The target is the energy transducer TonB from Alishewanella, a protein that helps power transport across the bacterial outer membrane. Its site is an exposed β-strand edge, flanked by helices and loops.

Target sequence: MEEARAGGEGCATIEYVVTPDYQLHDVVALDASNRFFAREAKAAILKWQWQQLPAGLLTEPVKLQTRFEFCLETVEGRCDPEQLNARTQCRGDDMLPAVGYRVLVRS

The starting minibinder, 86 residues long: MPVFRLEYDGVVAYAQFLDEDRAVIEIVMPDGGRIYFSVRLMRLDGRRRRSSSSRRRRRAFMRAIAMLLRLIVEDAAERERRRRRR

Folding the sequences together gives this model.
């Protein structure tokens, strides 16, 4: 069952169009390690609160590409960006480490 | 290259703005789960954009998306905390 694999690892690359009124169109999974992760990635994008964004940021439709990597750190370093990029089944921009800035931000 | 870090109820999020067209986000859950995602603004027609005002708008949009993702993570963590305390 696809839901029974919710705790597993995988990837998905979603391409979608956002209009100036923040409606989503043409949501397509370009790649996915399986259908569960394609579905989870699409659901996440659709649940984002696009309407919270300021009006006027877009004057024409834009196409976005989002690559997701879902990983479990069962062994130290397993989910490092370099490891994810080396073994990915999904197209899209490589993941990058947060260079030198994992310090706590004081408010 | 600025990195934004947030921690809520054991969930740690990092957002990194690479340029006006790209952002990378890392979410670390207390159970060892990690979710990475990259967001890239694609060209609809494949043509080069010609305007600096267009570049400025794209940068603002990408930053807004990164802030939205932070709000989504914060809200989810807050809801989970409230649910556990009832």
């Amino acid at each position: 069952m696809e839901e029974a694999r919710a705790g597993g690892e995988g990837c998905a690359t979603i391409e979608y169009v956002v209009t100036p009124d923040y409606q989503l169109h043409d949501v397509v999974a370009l790649d996915a390690s399986n259908r569960f992760f394609a579905r989870e990635a699409k659901a996440a994008i659709l649940k984002w609160q696009w309407q919270q964004l300021p009006a006027g940021l877009l004057t024409e439709p834009v196409k976005l590409q989002t690559r997701f990597e879902f990983c479990l750190e069962t062994v130290e370093g397993r989910c490092d960006p370099e490891q994810l990029n080396a073994r990915t089944q999904c197209r899209g921009d490589d993941m990058l480490p947060a260079v030198g800035y994992r310090v706590l931000v004081r408010s | 290259m600025p990195v934004f870090r947030l921690e809520y109820d054991g969930v740690v999020a990092y957002a990194q703005f690479l340029d006006e067209d790209r952002a990378v986000i890392e979410i670390v859950m207390p159970d060892g789960g990690r979710i990475y995602f990259s967001v890239r603004l694609m060209r609809l027609d494949g043509r080069r954009r010609r305007s600096s005002s267009s570049r400025r708008r794209r940068r603002a949009f990408m930053r807004a998306i990164a802030m939205l993702l932070r709000l989504i993570v914060e809200d989810a963590a807050e809801r989970e905390r409230r649910r556990r305390r009832r």

All structures and binding outcomes here are predicted, not measured. The binder's fourth strand and following loop, Arg34 to Met42, pair through backbone hydrogen bonds with target residues Lys63 to Cys71, while its helix covers target Trp48 and Trp50. Each design is made from the parent, the best design so far, and compared with it.

The first design, F37H with A64L, is classed as affinity-enhancing in the prediction. On the pairing strand, His37 keeps phenylalanine's contacts with target Trp48, Thr66 and Phe68. In the helix, binder Leu64 reaches target Leu58, where alanine only grazed the loop. Better hydrophobic filling may explain the gain, though neither change is isolated. Both are carried forward.

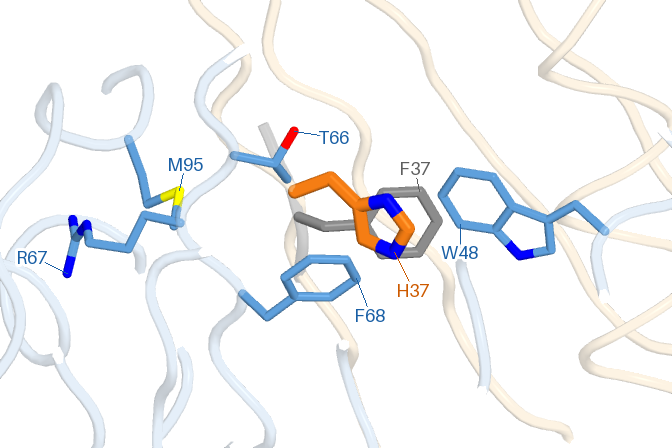
F37H beside target Trp48, Thr66 and Phe68, with the old side chain gray, the new one orange and target residues blue. Throughout, dashed lines are the polar contacts of just the one model drawn; the description keeps to bonds found in a majority of the models.

The binder is next altered by Y14W, R57H and D75E, and its predicted grip stays about the same. Trp14, on the second strand, gains packing against target Tyr101 and Leu104. In the helix, His57 trades a salt bridge to target Glu60 for a hydrogen bond, and Glu75 stays against target Trp48. The parent stands.

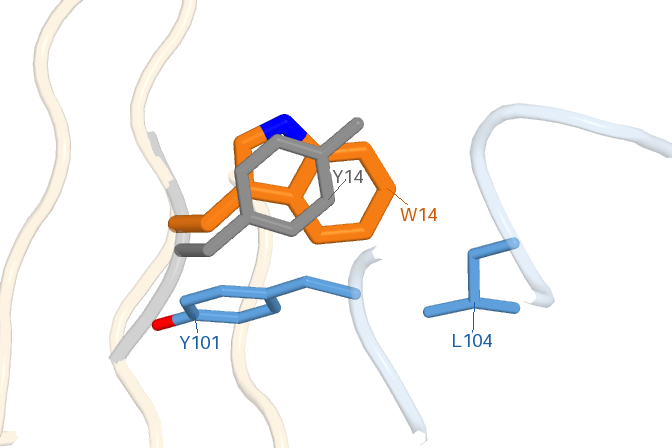
Y14W beside target Tyr101 and Leu104.

Computed against the parent, R40Q, M42E and E74Q are negative for binding. Gln40 loses the salt bridge to target Asp93, and Glu42 gives up methionine's packing on target Leu64 and Gln65, a nonpolar fit that a carboxylate probably cannot supply. Helix position 74 remains peripheral.

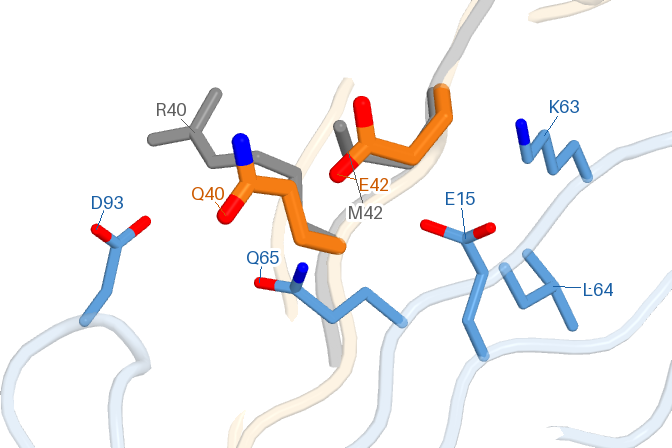
M42E and R40Q near target Lys63, Leu64, Gln65 and Asp93.

With I35Y, R40F and R83N, the complex is predicted to form far less readily. The binder shifts, and Tyr35 loses isoleucine's contact with target Phe70, suggesting that the larger ring fits poorly there. Phe40 replaces its salt bridge with packing around target Asp93, while position 83 stays off the interface.

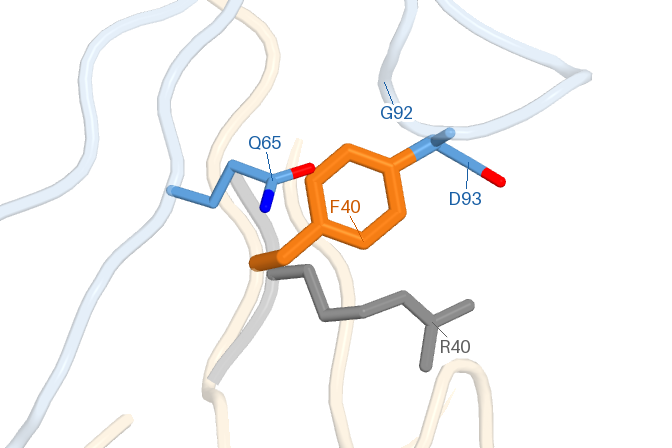
R40F beside target Gln65, Gly92 and Asp93.

With R34N and M42R installed, we expect a far inferior binder. Asn34 preserves the contacts with target Cys71 and Cys79, whereas Arg42 lets go of target Leu64. That again points to methionine's packing, although the contacts hardly explain so large a drop.

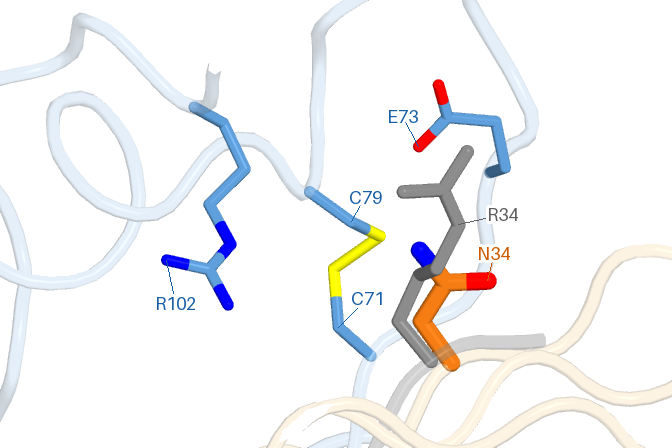
R34N near target Cys71, Glu73 and Cys79.

The Y14R and S38R design is predicted to be affinity-reducing. Arg38 puts a positive charge beside target Arg67, a likely repulsion, and loses serine's contacts with target Asp93 and Met95. Binder Val24 and Tyr36 also leave that methionine, and Arg14 finds no stable partner.

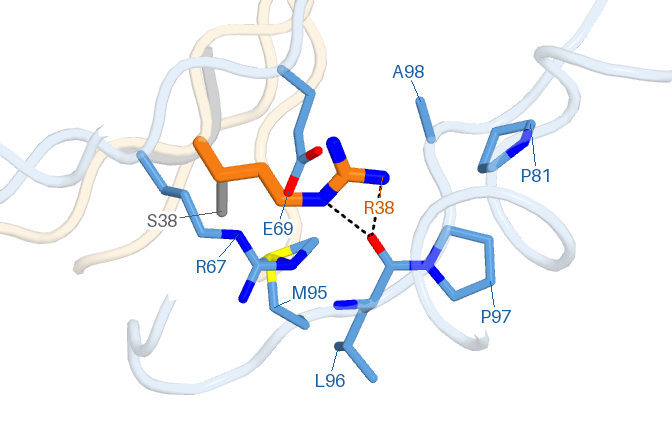
S38R near target Arg67, Glu69 and Met95.

Altering the binder by R40M and L44F leaves its modelled grip much as it was. Met40 drops the salt bridge to target Asp93, while Phe44 in the loop spreads from target Lys63 onto Val17, Pro61 and Val62. The effects may cancel or both be small, and neither change is kept.

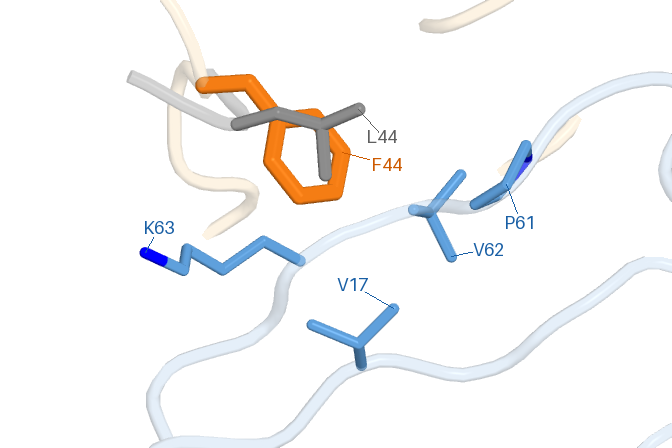
L44F beside target Val17, Pro61, Val62 and Lys63.

For H37S, V39A and D75E, the computed outcome is negative for binding. Ser37 no longer reaches target Trp48 or Thr66, and Ala39 loses valine's packing on target Leu64 and Thr66. Shortening these strand residues probably leaves the interface underfilled, even though Glu75 adds contact with target Lys47.

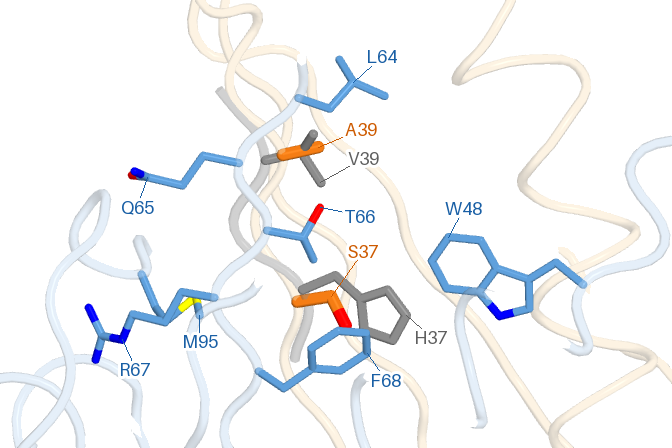
H37S and V39A near target Trp48, Leu64, Thr66 and Phe68.

After H37Q, M42E and L64A, the modelled complex forms far less readily. Gln37 retains histidine's partners, but Glu42 leaves target Leu64 and sits near the like charge of target Glu15. Binder Ala64 also falls short of target Leu58. Lost packing and repulsion plausibly add up.

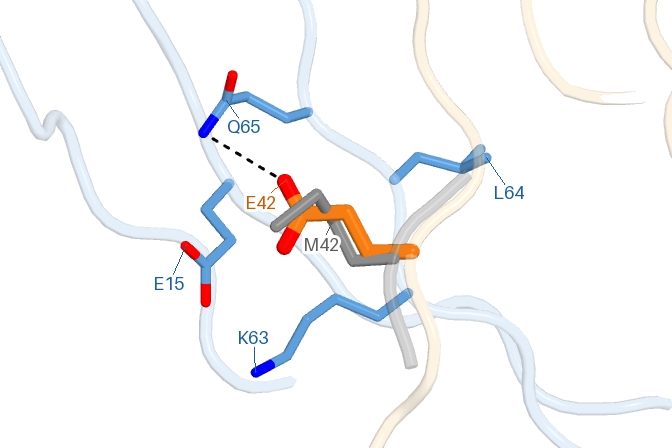
M42E near target Glu15, Lys63, Leu64 and Gln65.

With R40E and R83L in place, the prediction is a roughly equivalent binder. Glu40 keeps its backbone bond to target Gln65 but faces target Asp93 with a like charge, and Leu83 makes no lasting contact. Since even charge reversal is tolerated, the salt bridge looks dispensable. The parent is retained.

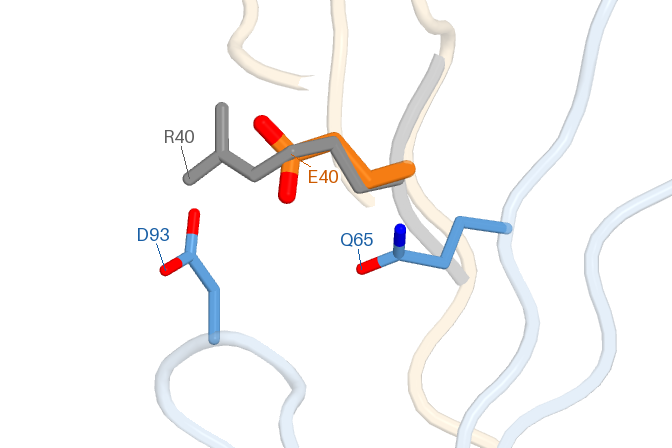
R40E beside target Gln65 and Asp93.

The design with Y36R, S38D and V39I is classed as about neutral for predicted affinity. Arg36 loses tyrosine's packing on target Leu84 and Met95, and Ile39 holds target Thr66 but not Leu64. A new salt bridge from Asp38 to target Arg67 may compensate. These changes are not kept.

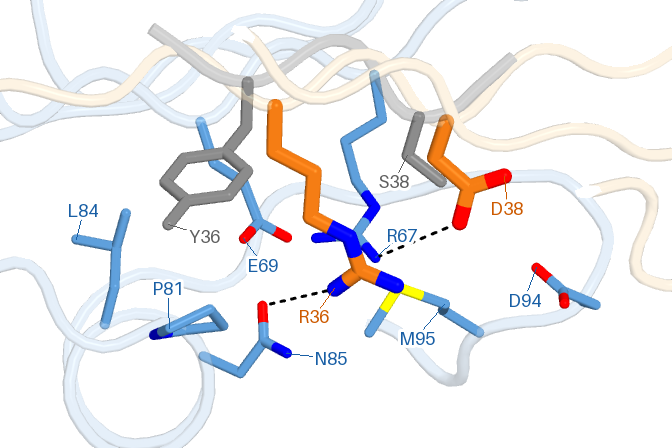
Y36R and S38D near target Arg67, Glu69, Leu84 and Met95.

When the binder takes Y14P and L44F, its predicted grip loosens. Phe44 makes the same broad contacts that were tolerated earlier, so suspicion falls on Pro14. Proline lacks a backbone NH and may distort the binder's sheet, where Val24 loses touch with target Met95.

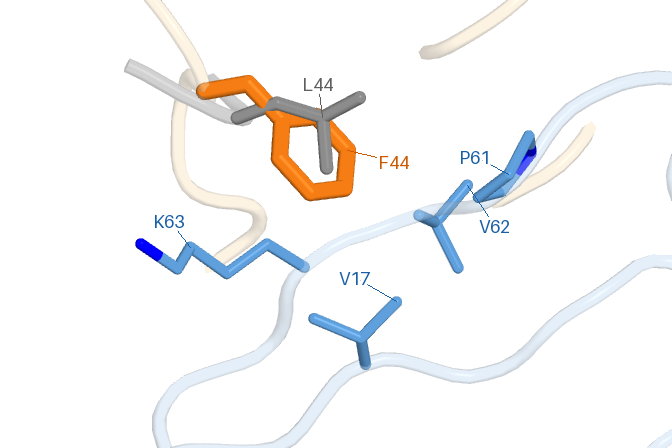
L44F against target Val17, Pro61, Val62 and Lys63.

Computed against the parent, G32K and A60L are essentially flat for binding. Lys32 adds a backbone hydrogen bond to target Glu73 at the end of the strand pairing, while Leu60 in the helix only brushes the target loop around Leu57. Neither is carried forward.

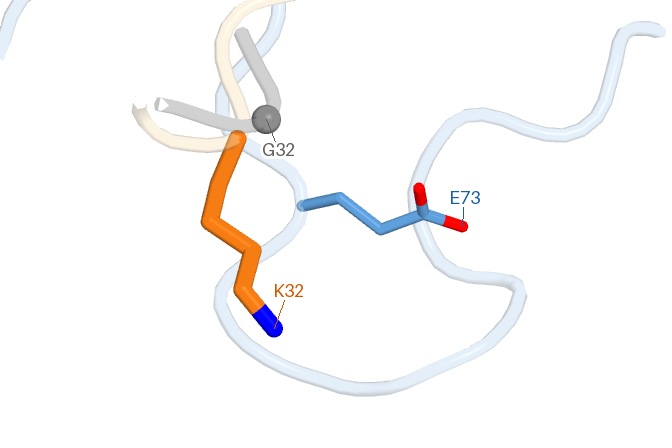
G32K beside target Glu73.

With S38L, D75Y and R79H, the complex is predicted to form more readily. Leu38 gives up serine's hydrogen bond to target Asp93 but lies against target Arg67 and Met95. Tyr75 extends the helix's coverage from target Trp48 to Ala44 and Lys47. His79 swaps a salt bridge to target Glu40 for a hydrogen bond and removes a positive charge near target Lys47. Broader packing and reduced repulsion could both contribute, and this design becomes the parent.

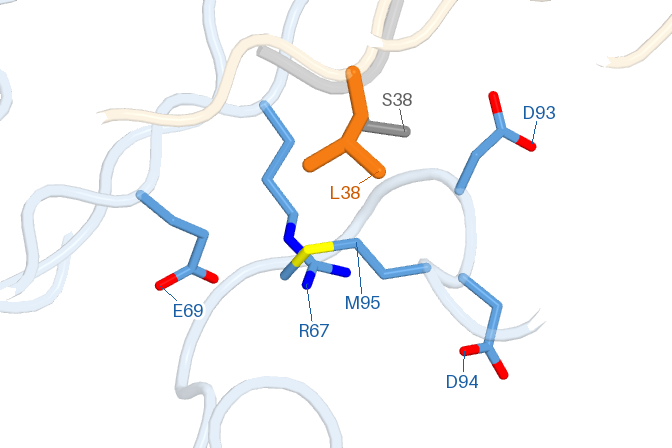
S38L near target Arg67, Asp93 and Met95.

Installing Y36R, M42F and R48E is expected to give an inferior binder. Arg36 keeps its hydrogen bonds but exchanges packing on target Glu69 and Met95 for Pro81. Phe42 misses target Leu64 despite being hydrophobic, so methionine's flexible shape may matter. Binder position 48 stays clear of the target.

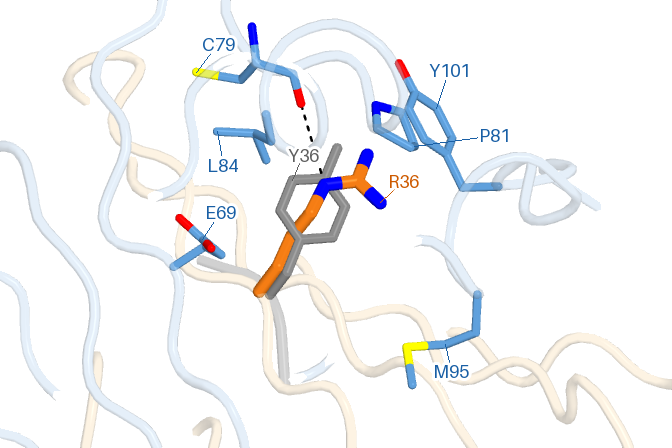
Y36R near target Glu69, Cys79, Pro81, Leu84 and Met95.

The G33R and R47S design is predicted to be about affinity-neutral. Arg33, near the start of the pairing strand, picks up target Leu72, while binder loop position 47 remains unengaged. Extra contact at this edge seems to add little, and the parent stays.

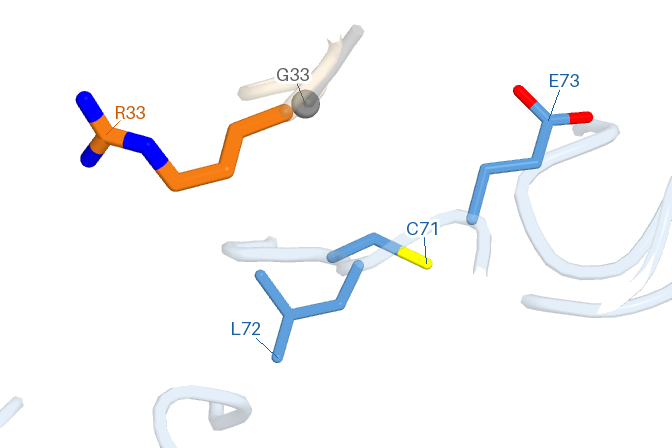
G33R beside target Cys71, Leu72 and Glu73.

The binder is altered by L44D, R56H and L68Y, and its predicted grip is greatly loosened. Asp44 abandons target Pro61 and Lys63, and Tyr68 in the helix keeps target Trp50 but loses Trp48. These packing losses apparently outweigh a new hydrogen bond from His56 to target Thr59.

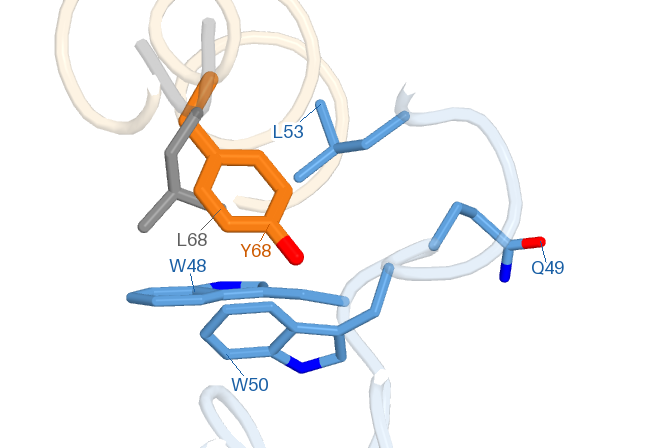
L68Y near target Trp48, Gln49, Trp50 and Leu53.

For L38F and L64N, the computed result is negative for binding. Phe38 adds target Glu69 and Asn85 to its partners, but binder Tyr36 loses packing on target Glu69 and Met95, perhaps through crowding. Binder Asn64 places a polar amide near target Leu53, Leu57 and Leu58, which probably suits them less than leucine.

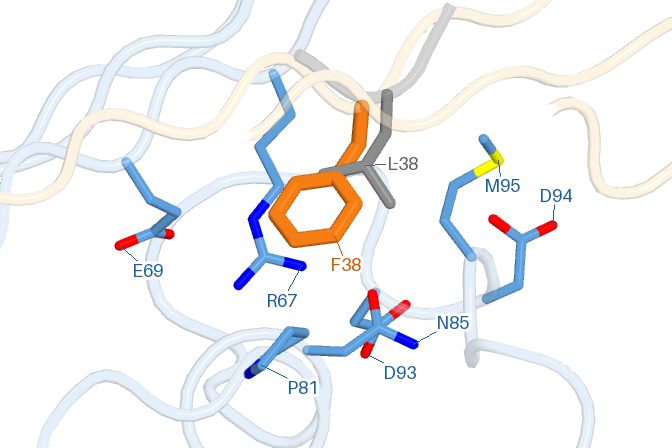
L38F near target Arg67, Glu69, Asn85 and Met95.

The best design overall carries F37H, S38L, A64L, D75Y and R79H. It is predicted to bind far better than the start, with a confidently modelled interface.

Final sequence: MPVFRLEYDGVVAYAQFLDEDRAVIEIVMPDGGRIYHLVRLMRLDGRRRRSSSSRRRRRAFMRLIAMLLRLIVEYAAEHERRRRRR

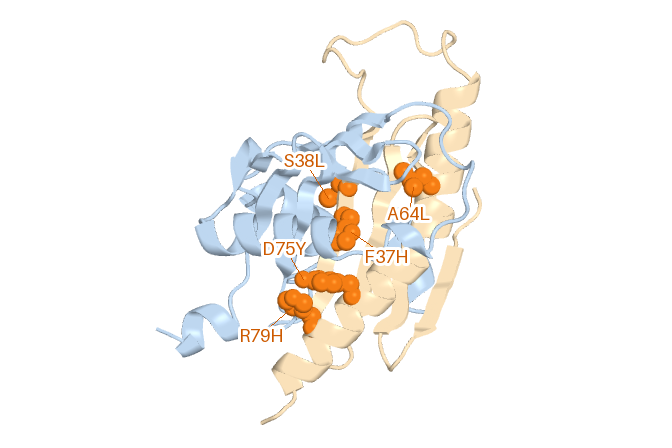
The final complex, with the target pale blue, the binder pale orange and side chains that differ from the start as orange spheres.

The predictions favor a binder that pairs its backbone with the target's strand through positions 34, 36, 38, 40 and 42, then packs closely on both sides. Although changes always came in groups, the pattern supports isoleucine at 35, tyrosine at 36, a ring such as histidine at 37, leucine at 38 and a branched hydrophobe at 39. The following loop does best with methionine at 42, reaching target Leu64, and a hydrophobe at 44. On the binder's helix, the favored set is leucine at 64 and 68, tyrosine at 75 over target Trp48, and histidine at 79 by target Glu40.

Binder position 40 tolerates charge changes, and extra contacts at 32 and 33 bring little predicted benefit. The things to avoid are positive charge at 38, charge at 42 or 44, proline at 14, small residues at 37 and 39, a small or polar residue at 64, and tyrosine at 35 or 68.